Mutating a nanobody against a HicB-like antitoxin

The surface covered by the nanobody was made up of strands, their adjoining loops and one side of a helix, with hydrophobic side chains lying among charged and polar ones. It belonged to the target, a HicB-like antitoxin domain-containing protein from Paenibacillaceae. Nothing was tested at the bench, and every structure and effect on binding came from computation.

Target sequence: MKKEYCFPAVLDFTGRHIAITFPDLDEALSQADSVEQALQRASDVLRLTLESRMDDNEPIPTPTPLQLIELAAGQRTILVTCSLNEKIKYDKKTLTLPHDLNVAAEAAGINFSQILQRALREELEQQ

Starting nanobody (VHH) sequence: EVQLVESGGGLVKPGGSLRLSCAASGFTFSDYVMAWFRQAPGKEREFVSAILDDGIASYVDSVKGRFTISRDNAKNSLYLQMNSLRAEDTAVYYCAAGDLASDDSLPFDYWGQGTLVTVSS

In silico complex, binder last:
């Protein structure tokens, strides 16, 4: 089921690039070279930030109302939306493995998450 | 090869100060958002502060007014000035970098090895 999110972003036009920040999401920063690119990148960074917080079981704050956002000269607000598809949820697991195996797998360029998912699916199919 | 090497961690008393540094190489420093994250024992890694090329910065609420992030693009270096340190600031601090030119990367693609900060009496 899709869930829609709407958060204010601040665009700052004072520098060489358009800076993109989110008052409610401290780690959500990006930049752009045009307003059109800024809209796209704001949507992308919002989605990635929310996905990362959900994966880490971090809280998703209530968006600050636009009228409460204080702006400096050269700044504008926009409303940014994204839809998150909850069809597949990803979890993080902290695991241990033998040191020599870890070193060899890293040297071979092995994607640990992909291997783990494949192996778990195979094991579950045998149930 | 991208490298991020943190330094400046150590043992400090509550109320004290430390300055962390991160030396970066292997990428065009000014094209990247730079950040500090921290991980306390038994906890998930958490965001501390980030700074854009032009100096616009963001901080987690718990460090606002106490920590100051800065960068020196000429030296490819990132800094975190930590003042009024508290026991809850004890953690391994990580330098991180994200490519601002990429449309499909995670916010932060590259990570350092970390430097330990211990705040204790």
């Amino acid at each position: 089921m899709k869930k829609e999110y709407c958060f204010p972003a601040v665009l700052d036009f004072t520098g060489r690039h358009i800076a993109i920040t989110f008052p409610d999401l401290d780690e959500a920063l990006s930049q752009a070279d045009s307003v059109e690119q800024a809209l796209q990148r704001a949507s992308d960074v919002l989605r990635l930030t929310l996905e990362s917080r959900m994966d880490d079981n971090e809280p998703i704050p209530t968006p600050t109302p636009l009228q409460l956002i204080e702006l400096a000269a050269g700044q504008r607000t926009i409303l940014v939306t994204c839809s998150l598809n909850e069809k597949i949820k990803y979890d993080k697991k902290t695991l241990t493995l033998p040191h020599d195996l870890n070193v060899a797998a890293e040297a071979a360029g092995i994607n640990f998450s992909q291997i783990l998912q494949r192996a778990l699916r195979e094991e579950l199919e045998q149930q | 090869e991208v490298q991020l090497v943190e330094s400046g961690g150590g043992l400090v008393k509550p109320g004290g100060s430390l300055r962390l540094s991160c030396a970066a190489s292997g990428f065009t420093f000014s094209d990247y958002v730079m950040a500090w994250f921290r991980q306390a024992p038994g906890k998930e890694r958490e965001f501390v502060s980030a700074i854009l090329d032009d100096g616009i910065a963001s901080y987690v609420d718990s460090v606002k007014g106490r920590f100051t992030i800065s960068r020196d693009n000429a030296k490819n270096s990132l800094y975190l000035q930590m003042n009024s340190l508290r026991a809850e600031d004890t953690a391994v601090y990580y330098c991180a970098a994200g490519d601002l030119a990429s449309d499909d990367s995670l916010p932060f693609d590259y990570w350092g090895q970390g430097t330990l900060v211990t705040v204790s009496s």

Residues were numbered sequentially along each chain, without an antibody numbering scheme. In the starting model, the binder's CDR2 lay against target strand residues D12, A19 and L29, while its framework residue F47 rested on the target's acidic loop at D26 and E27. CDR3 reached across target S30 and Q31 to the helix bearing R41 and L48. In each round, a variant was made from the running best and ranked against it.

1. Due to L52F and L100F together, the predicted interaction was severely undermined. Binder L52 in CDR2 had rested on target A19 and L29, while L100 in CDR3 had lain against target S30 and Q31 and made a backbone hydrogen bond to R41. The variant could not be placed reliably on the target, so its contacts offered no explanation, and neither mutation could be blamed alone.

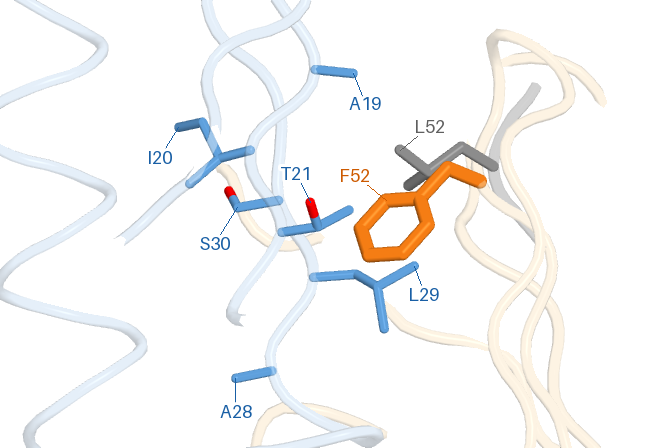
L52F is laid onto the earlier pose near target A19, T21 and L29, with the old side chain gray, the new one orange and target residues blue. These views use one predicted model apiece and draw its polar contacts as dashes; the text follows the consensus of the predictions, so the two can differ.

2. Under I56L and S105A, modelled binding to the target was far worse. Binder I56 in CDR2 had leaned on target D12, and S105 in CDR3 had only grazed target L48. Again no dependable pose emerged, leaving the cost of two such modest changes unexplained.

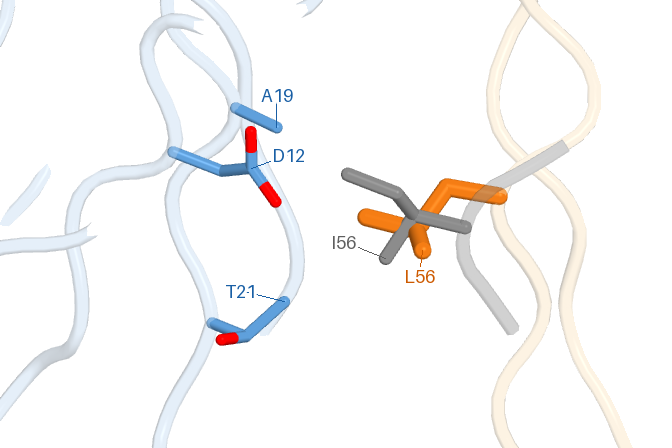
Binder I56L is shown beside target D12, A19 and T21.

3. Once A50S was introduced, the nanobody was predicted to become a much weaker binder. The methyl group of A50 in CDR2 had sat against target L29. A hydroxyl may have been unwelcome next to that hydrophobic side chain, although the variant's placement was too uncertain to confirm this. The starting design remained the running best.

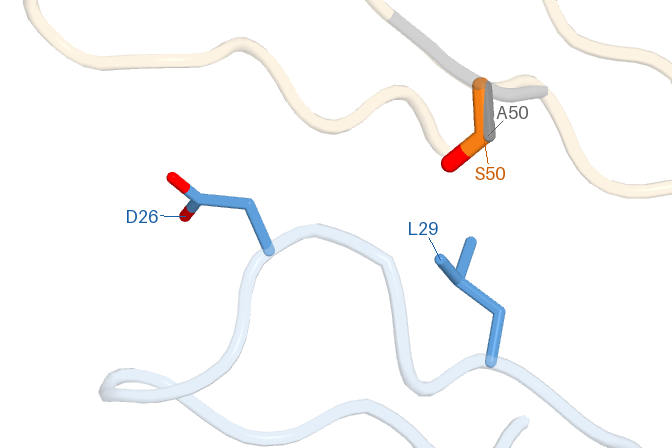
Binder A50S is laid onto the earlier pose beside target D26 and L29.

4. The binder with F108Y was expected to bind the target more avidly than the running best. F108 in CDR3 had made only faint contact with target E27, whereas tyrosine formed a hydrogen bond to that residue's backbone. The added hydroxyl probably gave the ring a polar anchor on the target loop, and F108Y was carried forward.

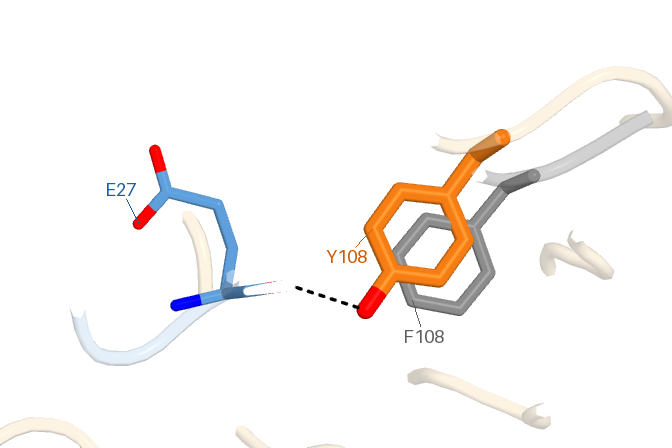
Binder F108Y is shown with target E27.

5. Due to V33N, the computed interaction was greatly weakened, and valine was kept. This CDR1 position only brushed target L29, both before and after, so the contacts did not account for the loss. A polar amide may have been a poor neighbor for the leucine, or valine may have supported the binder's own loops.

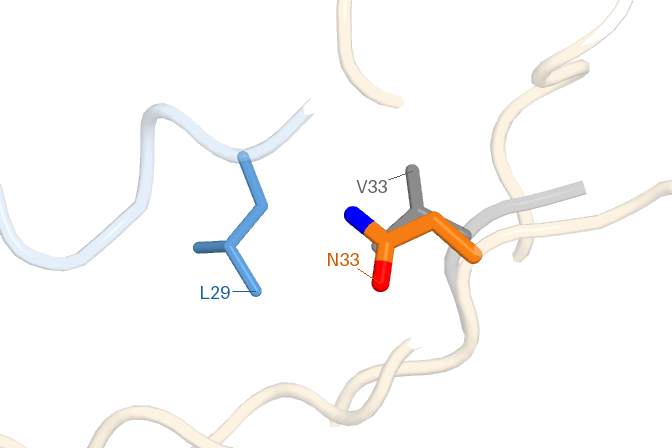
Binder V33N is shown near target L29.

6. Under L52F alone, predicted binding was worse, and leucine stayed. Binder L52 had fitted against target A19, L29 and S30, while phenylalanine met A19, T21 and L29 in a shifted pose. Binder D31 gained a salt bridge with target R16 and binder F47 reached target L29, but binder D54 came near the like charge of target D12. Binder A50 and S58 also left target L29, and binder P107 left target L48. The larger ring seemed to fit only by displacing its neighbors.

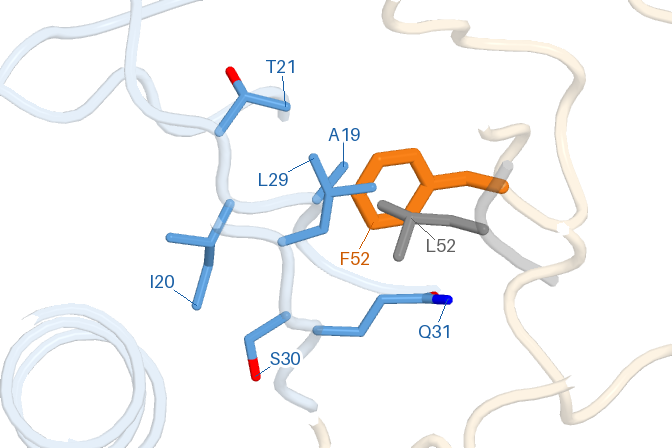
Binder L52F is shown among target A19, T21, L29 and S30.

7. Once D53H was introduced, the nanobody was predicted to be neither a tighter nor a weaker binder, and the mutation was not retained. D53 in CDR2 had formed a salt bridge with target R16, whereas histidine lightly touched target H17 and Q31. Binder L100 also lost its backbone hydrogen bond to target R41. Neither lost interaction appeared essential.

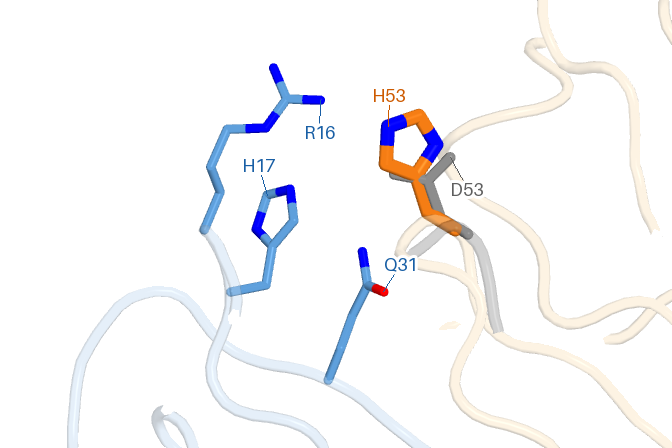
Binder D53H is shown with target R16, H17 and Q31.

8. The binder with D103R was expected to bind far more avidly than the running best. D103 in CDR3 had paired with target R41 in the starting model, but in the running best it made a backbone hydrogen bond to target R47 and lay close to the negative charge of target D44. Arginine instead hydrogen bonded to the backbone of target L29 and lay along V45 and L48 of the target helix. It probably both relieved a repulsion and, with its long chain and polar tip, bridged helix and strand. D103R was carried forward.

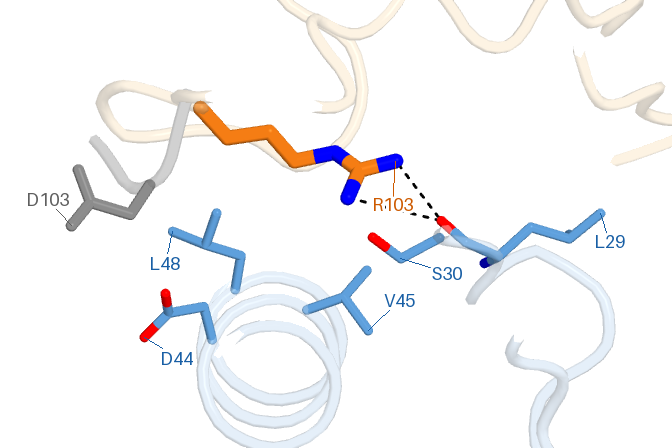
Binder D103R is shown among target L29, D44, V45 and L48.

9. Due to P107Y, the modelled interaction was badly undermined, and proline was kept. P107 in CDR3 had nestled against target L48 and S52. Tyrosine still met L48, and it also leaned on target E27 and hydrogen bonded to the backbone of E27 and A28. However, binder R103 lost its bond to target L29 and its packing against V45 and L48, which the new contacts apparently could not repay.

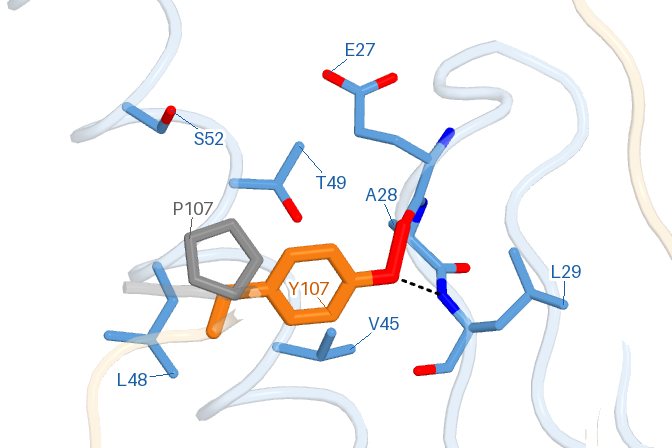
Binder P107Y is shown with target E27, A28, L48 and S52.

10. Under L52G, computed binding was far worse, and the mutation was discarded. Where binder L52 had covered target A19, L29 and S30, glycine scarcely reached L29 and Q31. Binder I56 also came away from target D12, and binder S58 from target L29. Together with round 6, this suggested that the strand surface suited a medium-sized hydrophobic side chain, with glycine too small and phenylalanine too bulky.

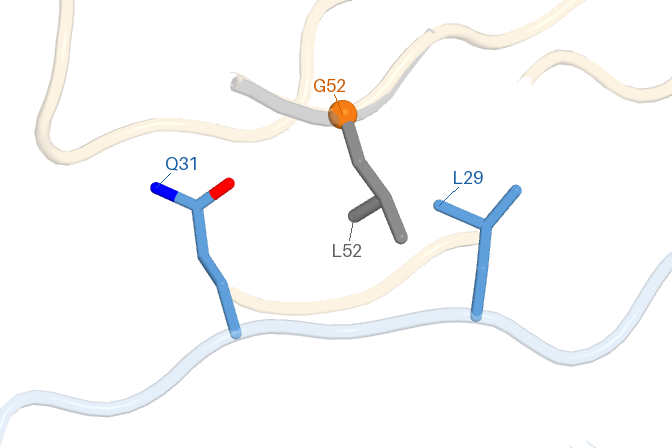
Binder L52G is shown near target L29 and Q31, with the old binder laid onto the new pose.

11. Once I56L and Y59T were introduced, predicted affinity stayed about the same, and neither CDR2 mutation was kept. Binder I56 had contacted target D12 and A19, and leucine retained D12. Binder Y59 had only skimmed target D26, and threonine made no lasting contact. This tolerance cast some suspicion on S105A in round 2, although the backgrounds differed and that mutation was never tried alone.

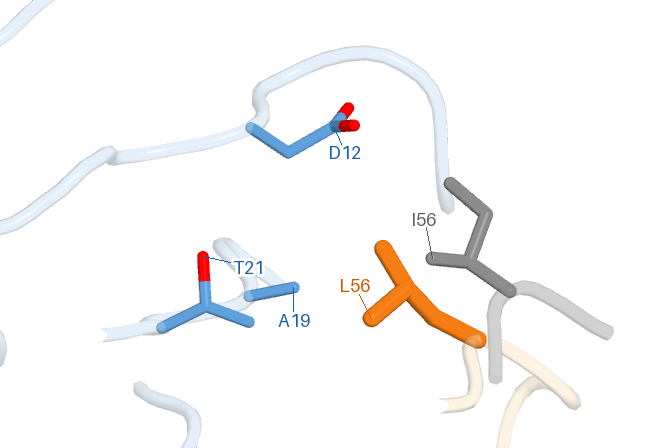
Binder I56L is shown against target D12, A19 and T21.

12. The binder with L100F and D104K was expected to bind more avidly than the running best. Binder F100 rested on target S30 and Q31 as leucine had, and binder K104, like the aspartate, hardly touched target L48. Elsewhere, binder R103 gained a hydrogen bond to target S30, while binder I56 lost contact with target A19. The ring may have covered the strand more fully, or lysine may have suited a target rich in acidic residues, but the effects could not be separated. Both CDR3 mutations were carried forward.

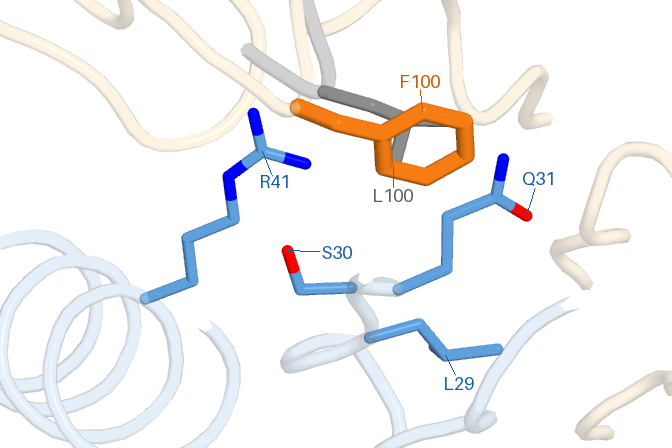
Binder L100F is shown with target L29, S30, Q31 and R41.

13. With I56A, the predicted interaction was essentially undisturbed, and isoleucine stayed. Binder I56 had pressed against target D12, whereas alanine only grazed target A19. The packing against D12 therefore seemed to contribute little, as might be expected of a hydrophobic side chain meeting an acidic one.

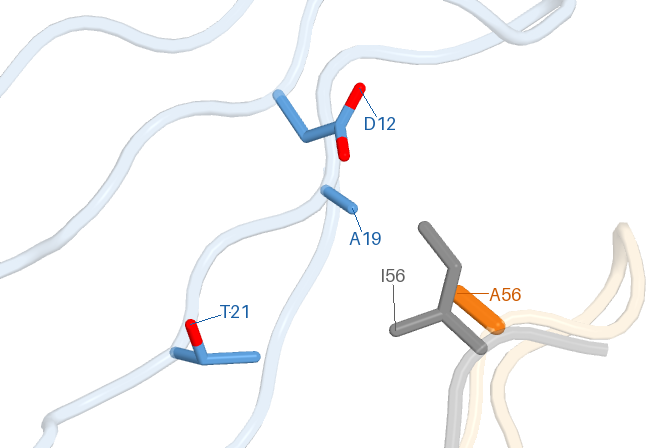
Binder I56A is shown near target D12, A19 and T21.

14. Under R103F, modelled binding was far worse, and arginine was retained. Binder R103 had hydrogen bonded to target S30 and the L29 backbone while lying against V45 and L48, but phenylalanine held no steady contact. Binder Y108 also lost its packing against target E27, although binder D53 gained a backbone hydrogen bond to target Q31. Hydrophobic bulk apparently could not replace a flexible side chain able to donate hydrogen bonds.

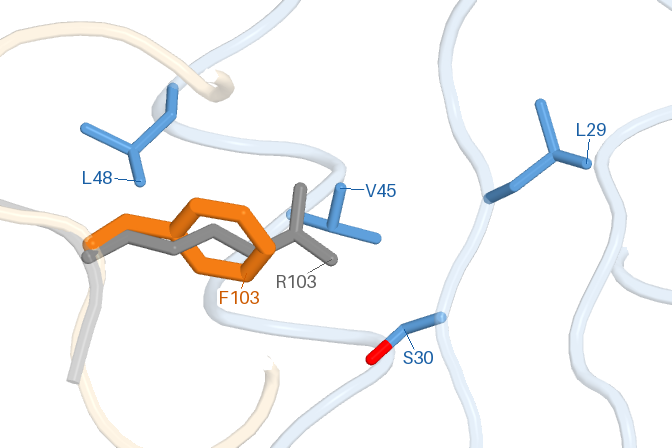
Binder R103F is shown with target L29, S30, V45 and L48.

15. Once D53L was introduced, the nanobody was predicted to become a far weaker binder, and aspartate stayed. In the running best, binder D53 made only glancing contact with target R16, H17 and Q31. Leucine settled against H17 and made a backbone hydrogen bond to Q31, so the contacts alone did not explain the decline. Since histidine had been tolerated earlier, these polar surroundings may have favored a polar side chain without requiring a negative charge.

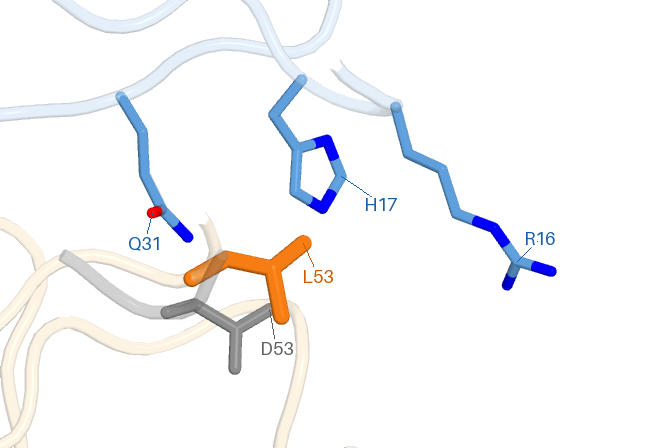
Binder D53L is shown beside target R16, H17 and Q31.

16. The binder with Y108N was expected to bind much less avidly than the running best, and it was set aside. Binder Y108 had both rested on target E27 and bonded to its backbone, whereas asparagine found no stable partner, and the pose shifted. Binder S30, V33 and D53 gained contacts with target Q31, S30 and H17, respectively, but binder F100 left target Q31 and binder R103 lost its hydrogen bonds. Asparagine was probably too short to anchor CDR3 to the target loop.

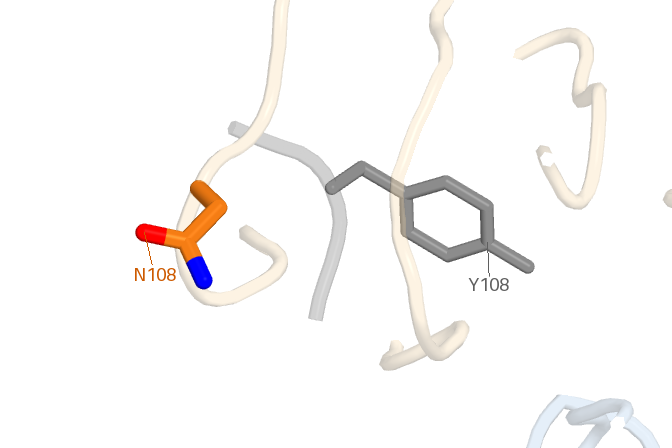
Binder Y108N is shown with the old binder laid onto the new pose and no target residue close enough to draw.

17. With S30T, the computed interaction was about unchanged, and the mutation was not adopted. Serine and threonine at this CDR1 position both merely brushed target Q31, so the extra methyl group probably had little to add or obstruct.

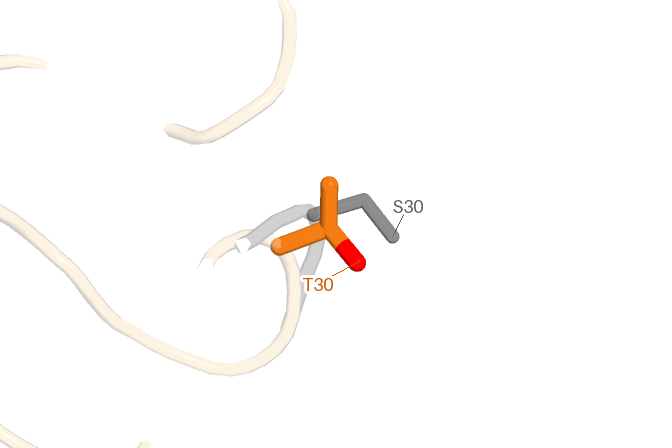
Binder S30T is shown with no target residue close enough to draw.

18. Under K104Y, predicted binding was worse, and lysine was kept. Both side chains made only marginal contact with target L48, but binder R103 lost its hydrogen bond to target S30. That bond had appeared in round 12, when lysine came in, so position 104 may have acted indirectly by helping to position the neighboring arginine.

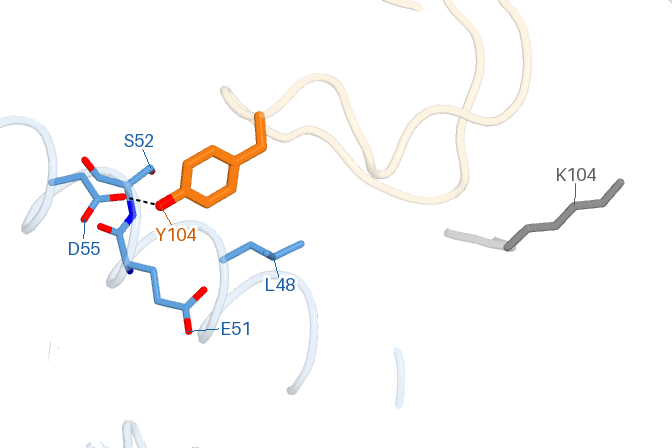
Binder K104Y is shown near target L48, E51, S52 and D55, with the old binder laid onto the new pose.

The best design overall was the variant from round 12, which carried L100F, D103R, D104K and F108Y. It ranked far above the start, and its interface was predicted with confidence.

Final sequence: EVQLVESGGGLVKPGGSLRLSCAASGFTFSDYVMAWFRQAPGKEREFVSAILDDGIASYVDSVKGRFTISRDNAKNSLYLQMNSLRAEDTAVYYCAAGDFASRKSLPYDYWGQGTLVTVSS

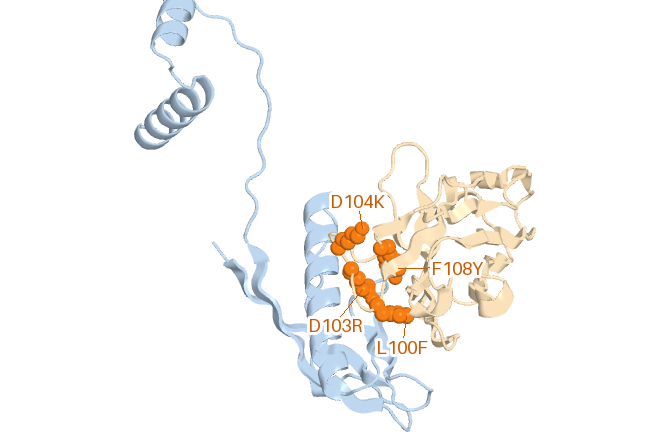
The whole final complex is shown with the target pale blue, the binder pale orange and the side chains that differ from the start as orange spheres.

Against this target, the predictions favored close hydrophobic packing around target L29 and L48, secured by hydrogen bonds to the backbone of target D26, E27 and L29. In the binder's CDR2, that meant a small nonpolar alanine at 50 and a medium-sized leucine at 52. Binder F47 and S58 also engaged the acidic loop, although neither was varied. In CDR3, the predictions favored arginine at 103 to span helix and strand, a compact proline at 107 against the helix, and tyrosine at 108 to reach the backbone of target E27. Phenylalanine at 100 and lysine at 104 were favored as a pair, while binder positions 30, 56 and 59 appeared more permissive.

The changes to avoid, on these predictions, were polar replacements at binder positions 33 and 50, glycine or a large ring at 52, leucine at 53, an acid or an aromatic ring at 103, tyrosine at 104 or 107, and a short side chain at 108. New contacts were not favored when they came at the expense of those made by binder R103 or of the packing around target L29.